The binder covers a largely helical surface on an archaeal PilT protein domain protein. One side of this patch carries charged side chains around a leucine, while the other presents serines, a cysteine and a tyrosine.

Target sequence: MKVLLDTSLLLPTLGIEVERADKILKRLRDHELYYSDFSILECLWVVNSLKKKGKFDYDSFESGIKSILECYAKADINAEIVLKAFEIHEMGHKDIIDCLLYSTALHNNMKFASLDNELKKFVRNNNLEYIFFK

The binder is a nanobody of 115 residues, numbered sequentially along the chain rather than by an antibody convention.

Starting design: EVQLVESGGGLVQTGDSLRLSCAASGSDSDILIEAWFRQAPGKQRELVARVTAGGTIKYADFAKVRFTISRDTAKQTVYLQMSSLRPEDTAVYYCAVIYVTGAYWGQGTQVTVSS

Structure prediction before any mutation:
């Protein structure tokens, strides 16, 4: 199965602990893992924050980023994905990156692995297709 | 700390076979992906093959016919069997292992294929 990983599920590969991510990642061992450039951008924001706080391990980041970009598959955007993300944002979900990631997974027939309970609730409450990896 | 110990590289002739090995010291239950990459001089590093912990395998197009990735779970070792080697296979070959908590790369082993 093709599974797009949310930012929080990429961070552990970079050496950044995320609560409960290990349980989901262990269940992904038999699946084809995808990443989005939007999640890479978010990873960089997290890394910059940790660097300013003196909690940054460059060797773990370097090893992890190379592994994600070279071992995982990339999910690209297109016009339909961007337009769908805009539509979802107009429906009321304020985080445009979440809208882009959900729309990317939807358009590419992927499951979306995420720890974001607010996004899951929004999708269910607005009768959007429920594509989250369990 | 996870360690990766690579072996099996060397100088061989066109048409020869080689078997590369990578022994990993981390817990098998935490492995997501094991992979082989290569980098020829002046070129970008490229995937040769990867295997998920569940046994799903992907090969680069150039490797599909001539190369085989495999794992020995008991020895925590991933192999790359290379057959019918050609001069264009000359590169440094890297092992990579992705765990749920981090990723590790070997130092690489040189494979040189002469005419």
């Amino acid at each position: 199965m093709k599974v797009l990983l949310d930012t929080s599920l990429l961070l552990p590969t970079l050496g950044i602990e995320v609560e409960r991510a290990d349980k989901i990642l262990k269940r992904l061992r038999d699946h084809e893992l995808y990443y989005s450039d939007f999640s890479i951008l978010e990873c960089l924001w997290v890394v910059n924050s940790l660097k300013k706080k003196g909690k940054f391990d460059y060797d773990s980041f370097e090893s992890g980023i190379k592994s994600i970009l070279e071992c995982y598959a990339k999910a690209d955007i297109n016009a339909e994905i961007v337009l769908k993300a805009f539509e979802i944002h107009e429906m009321g979900h304020k985080d445009i990156i979440d809208c882009l990631l959900y729309s990317t997974a939807l358009h590419n027939n992927m499951k979306f692995a995420s720890l974001d309970n607010e996004l899951k609730k929004f999708v269910r409450n607005n009768n959007l297709e429920y594509i989250f990896f369990k | 700390e996870v360690q990766l110990v690579e072996s099996g590289g060397g100088l061989v002739q066109t048409g020869d076979s080689l078997r590369l090995s990578c022994a990993a010291s981390g817990s098998d239950s935490d492995i997501l992906i094991e992979a082989w990459f290569r980098q020829a001089p002046g070129k970008q590093r490229e995937l040769v093959a990867r295997v998920t912990a569940g046994g799903t395998i992907k090969y680069a197009d150039f490797a599909k016919v001539r190369f085989t990735i495999s794992r020995d779970t008991a020895k925590q070792t991933v192999y790359l069997q290379m057959s019918s080697l050609r001069p264009e296979d000359t590169a440094v070959y890297y092992c990579a292992v992705i765990y749920v908590t981090g990723a590790y790369w070997g130092q690489g082993t040189q494979v040189t294929v002469s005419s």

At the outset, the binder's CDR1 loop lies against target L25, K26 and R29, and CDR2 reaches target R29, D30 and C71. CDR3 and the nearby framework cover target P12 and the stretch from S63 to C71. All structures and outcomes here are model predictions, untested by experiment. Each trial modifies the current lead, initially the starting design, and is compared with it.

Trial 1 makes Y104T in CDR3, where the tyrosine has no consistent contact with the target. The variant underperforms in silico. The threonine only grazes target S63, so the contacts do not explain the loss; the ring may help support the loop.

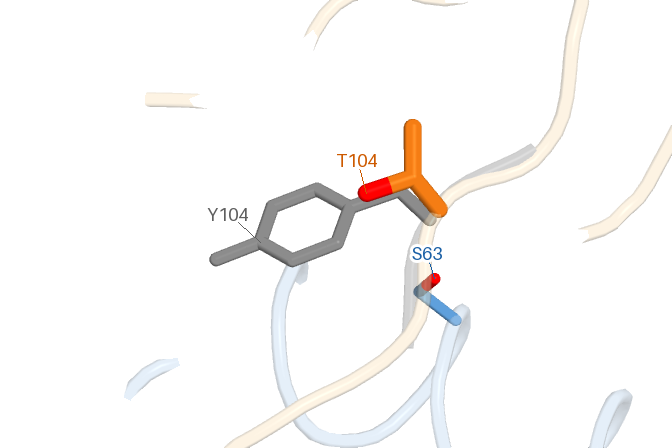
Y104T near target S63, with the old side chain gray, the new one orange and target residues blue. These views use one predicted model apiece and draw its polar contacts as dashes; the description keeps to bonds found in a majority of the models.

Trial 2 combines D30E in CDR1 with R50Y in CDR2. Binder D30 forms a salt bridge with target K26, and R50 hydrogen-bonds to the backbone of target C71. The pair is expected to hurt. The longer glutamate still touches K26 but moves its salt bridge to target R29, while the tyrosine merely brushes C71. Either the shifted charge pair or the lost hydrogen bond could be responsible.

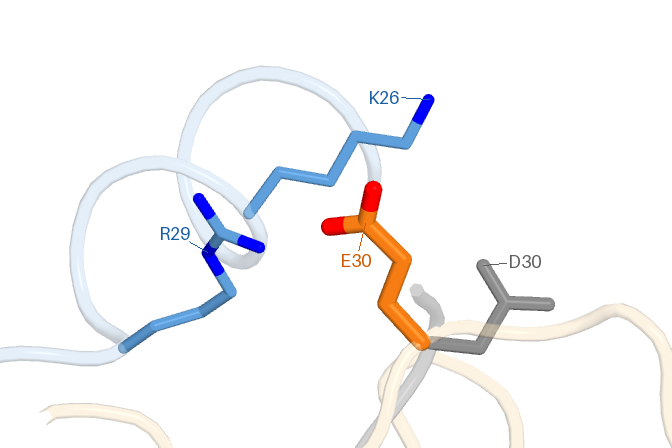
D30E beside target K26 and R29.

Trial 3 introduces I98L and T101V in CDR3. I98 rests against target S67 and C71, and T101 lightly touches target P12 and G15. The modelled interaction gets much weaker, and the binder has no reliable placement. Both edits look mild, but moving a branch point or removing a hydroxyl may disturb a closely fitted loop.

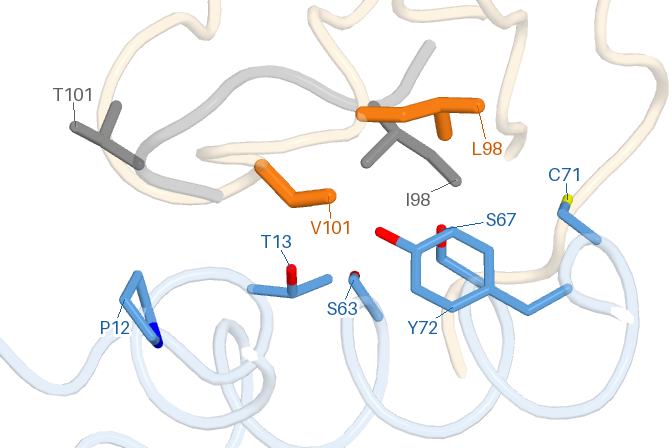
I98L and T101V with target P12, T13, S63, S67, C71 and Y72.

Trial 4 tests V100D, replacing a CDR3 valine that sits against target L25 and K26. This is predicted to diminish binding sharply, and the model cannot settle on a complex. Although a lysine is nearby, the valine probably exploits its hydrocarbon stem along with the leucine, a setting where a carboxylate would be costly to bury.

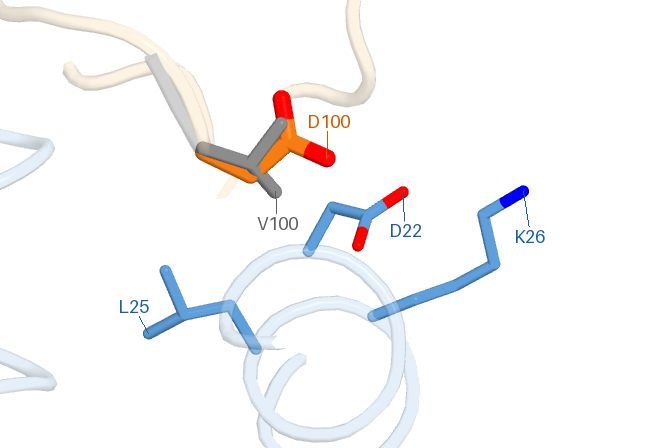
V100D near target D22, L25 and K26.

Trial 5 pairs L32E in CDR1 with Y104N in CDR3. L32 leans on target L25 and R29, whereas Y104 has no lasting partner on the target. The combination is computed to be highly unfavorable, leaving no trustworthy binding geometry. A charge beside L25 is a plausible cause, but so is losing the tyrosine, as in trial 1.

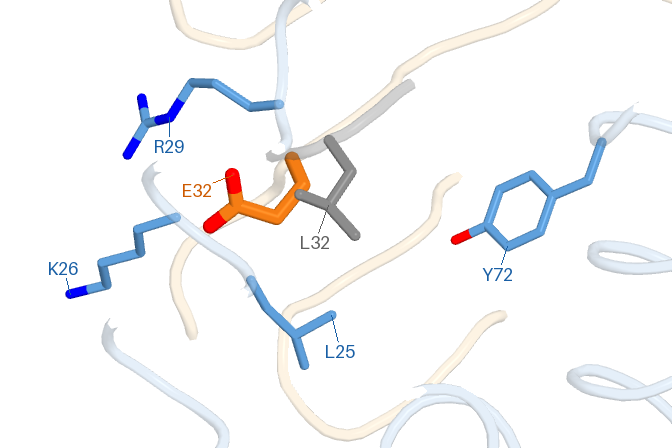
L32E among target L25, K26, R29 and Y72.

Trial 6 makes D30L and L32I in CDR1, replacing the aspartate paired with target K26 and the leucine against target L25 and R29. The variant outperforms the starting design in silico and becomes the current lead. L30 lies along K26 and R29, I32 lightly touches target L25, R29, L33 and Y72, and binder I98 gains contact with Y72. Better nonpolar fit may outweigh the lost salt bridge, though neither edit can be credited alone.

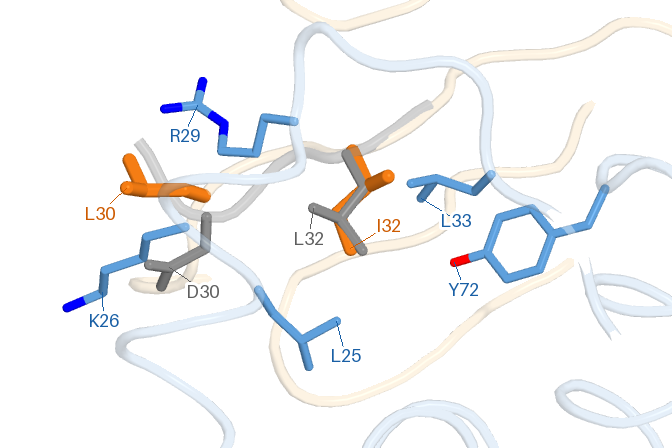
L32I and D30L with target L25, K26, R29, L33 and Y72.

Trial 7 tries I31V in CDR1, where the isoleucine makes a backbone hydrogen bond to target R29. Predicted binding is essentially unchanged, and the current lead keeps I31. Valine makes the same bond, which suggests that trimming the side chain matters little when the main chain does the work.

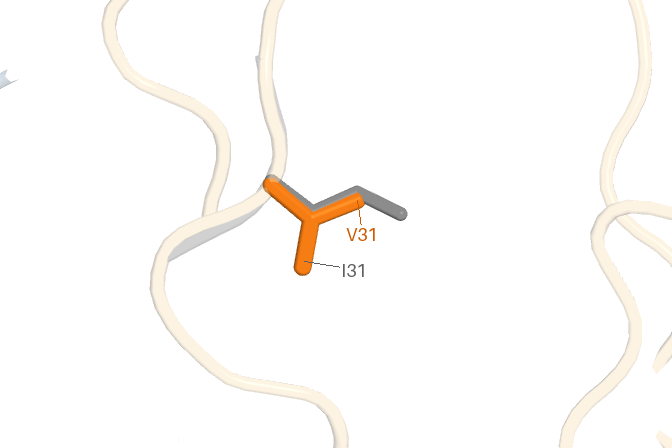
I31V, with no target residue close enough to be drawn.

Trial 8 makes A103L in CDR3, where the alanine only skims target T13, S63, G64 and S67. The edit is predicted to boost binding and is carried forward. Leucine settles against T13, S63 and S67, probably filling space that alanine leaves empty. Elsewhere, binder D28 and S29 regain backbone hydrogen bonds to target R29, and I32 closes on target Y72. Binder L30 leaves R29, and framework R45 loses both a salt bridge to target E70 and a like-charge approach to target K66.

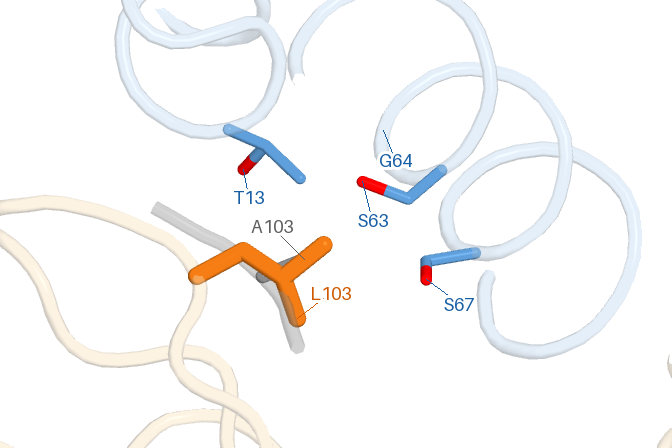
A103L beside target T13, S63, G64 and S67.

Trial 9 introduces S29P at a CDR1 serine with a backbone hydrogen bond to target R29. It is expected to hurt badly, and no dependable docked arrangement emerges. Proline restricts the backbone and lacks an amide hydrogen, so it may distort the stretch that holds the arginine.

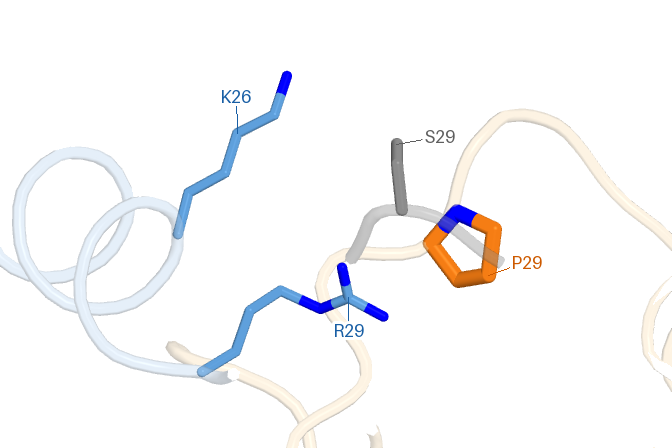
S29P, laid onto the earlier design's pose, near target K26 and R29.

Trial 10 tests G54N in CDR2, where the glycine makes only glancing contact with target R29 and D30. The variant underperforms by a wide margin in silico. Asparagine presses against target D30 and hydrogen-bonds to its backbone, and binder L30 returns to R29, but binder D28 and S29 lose their backbone bonds to that arginine. The added side chain may win a local contact at the cost of displacing CDR1.

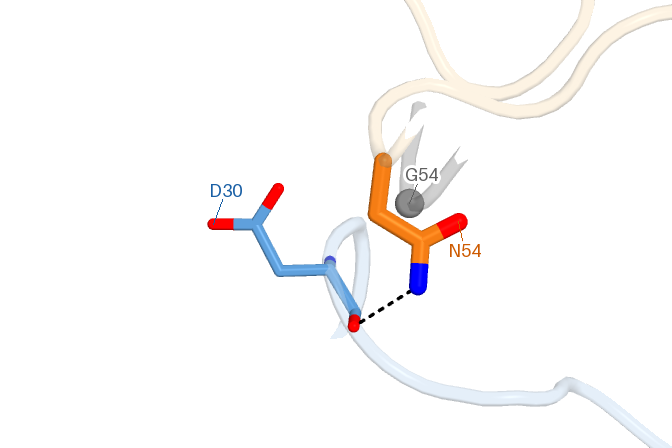
G54N beside target D30.

Trial 11 combines S29G in CDR1 with A53V in CDR2. Both original residues engage target R29, the serine by a backbone hydrogen bond and the alanine by direct packing. Together the edits are computed to be strongly unfavorable, and the binder's position becomes uncertain. Glycine could loosen CDR1, or valine could crowd the arginine.

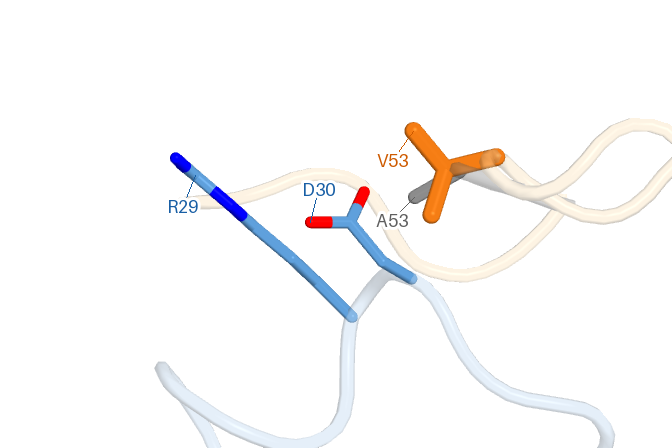
A53V near target R29 and D30.

Trial 12 makes T101R and L103E in CDR3. T101 now grazes target P12 and D22, while L103 is seated against target T13, S63 and S67. Predicted binding diminishes greatly, with no credible complex to inspect. Glutamate may be hard to bury in the leucine's niche, and arginine may be too bulky for its own position.

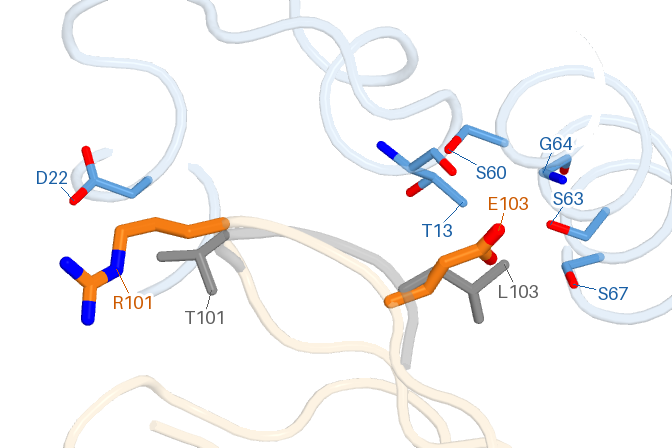
L103E and T101R, laid onto the earlier design's pose, with target T13, D22, S63 and S67.

Trial 13 pairs S29E with T101K, changing the serine whose backbone bonds to target R29 and the threonine that brushes target P12 and D22. The modelled interaction becomes far weaker. Lysine forms a salt bridge with D22, but E29 holds no persistent contact. Binder I32 also loses target Y72, and L103 loses target S67. One new charge pair seems unable to offset a poorer fit in both loops.

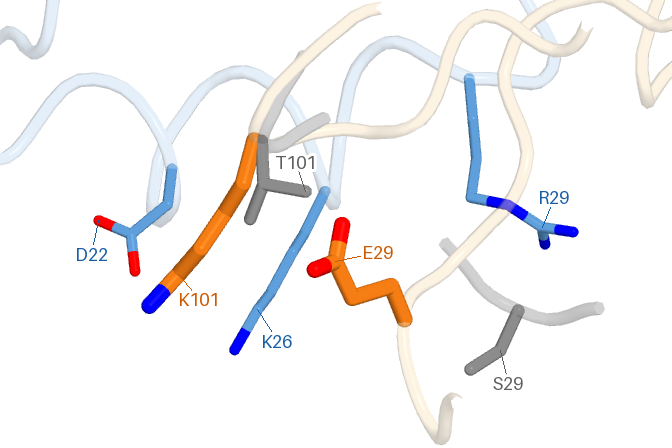
T101K and S29E with target D22, K26 and R29.

Trial 14 introduces D28Y and L103M. Binder D28 makes a backbone hydrogen bond to target R29, and L103 contacts target T13, S63 and S67. The pair is expected to hurt considerably. Both replacements keep those contacts, so the size of the loss is hard to explain. Binder I98 gains target S67, but I32 slips off target Y72 and R45 again approaches the like-charged target K66, hinting at a shifted fit.

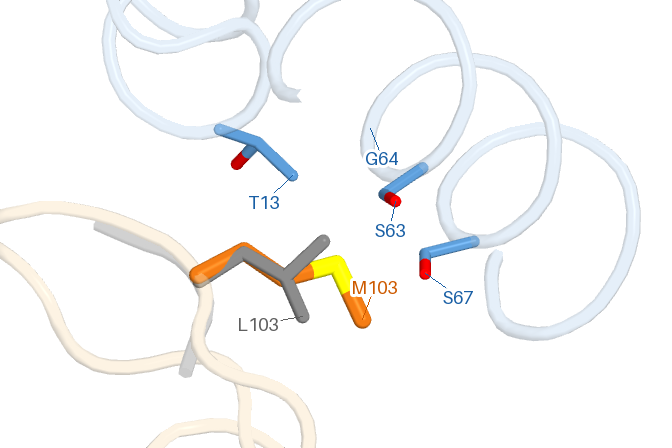
L103M beside target T13, S63, G64 and S67.

Trial 15 tries G54L at the CDR2 glycine that skirts target R29 and D30. It is computed to be very unfavorable, and the model finds no convincing way to seat the binder. With both a polar and a nonpolar replacement faring poorly, this position probably needs glycine's small size or backbone freedom.

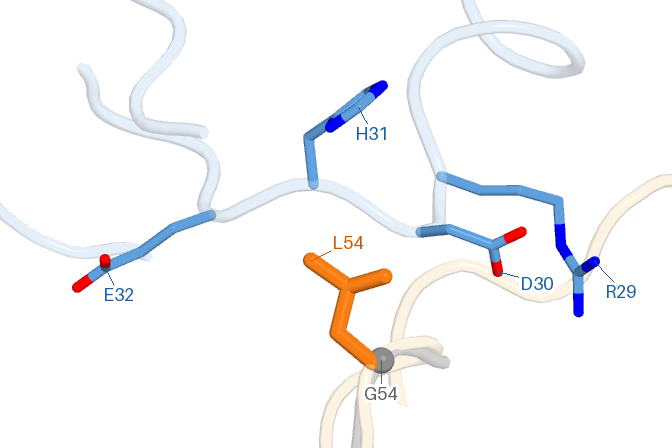
G54L, laid onto the earlier design's pose, near target R29, D30, H31 and E32.

Trial 16 makes D28A and L30D in CDR1, where D28 has its backbone bond to target R29 and L30 rests on target K26. The modelled interaction gets stronger, and both edits are kept. Alanine preserves the backbone bond, and the restored aspartate recovers the salt bridge with K26. The loop may prefer its negative charge at position 30, though the two effects cannot be separated.

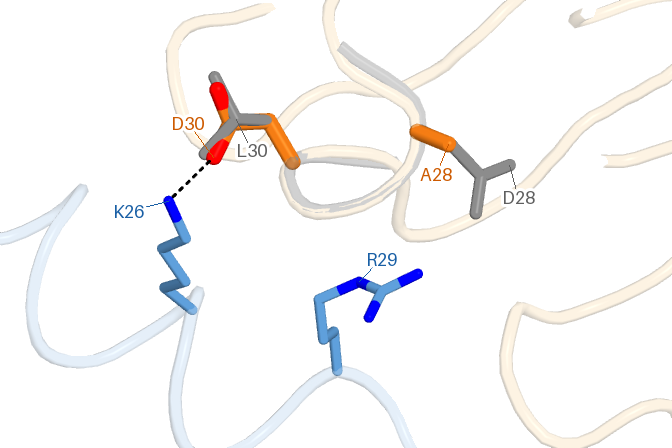
L30D and D28A with target K26 and R29.

This variant is the best overall. It differs from the start by D28A, L32I and A103L, has a confidently modelled interface, and is predicted to bind far better.

Final design: EVQLVESGGGLVQTGDSLRLSCAASGSASDIIIEAWFRQAPGKQRELVARVTAGGTIKYADFAKVRFTISRDTAKQTVYLQMSSLRPEDTAVYYCAVIYVTGLYWGQGTQVTVSS

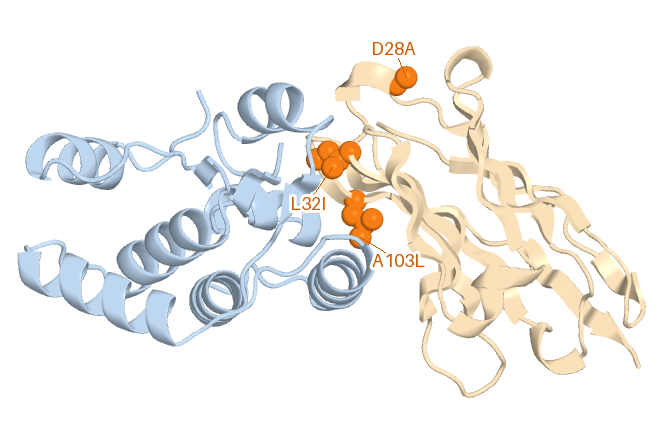
The final complex, with the target pale blue, the binder pale orange and side chains that differ from the start as orange spheres.

The predictions favor a binder that holds target R29 through backbone hydrogen bonds from positions 28, 29 and 31, with an aspartate at 30 facing target K26. Nearby CDR2 appears best kept small, with A53 and G54. They also favor aliphatic side chains at the packing sites: I32 against target L25 and Y72, V100 against target D22, L25 and K26, and L103 against target T13, S63 and S67, with I98 also meeting T13. Binder I33, F37, L47, R50 and K58 cover target E70 to Y72, and W105 hydrogen-bonds to target S63, though none of these is tested alone.

The models argue against charge at binder position 100, proline at 29, added bulk at 54 and replacing Y104 with a small polar residue. Paired edits also suggest caution with charges at 32 and 103 and with changes to S29 or T101. Overall, they favor snug nonpolar packing that leaves the backbone bonds to target R29 intact, even over an extra hydrogen bond or salt bridge.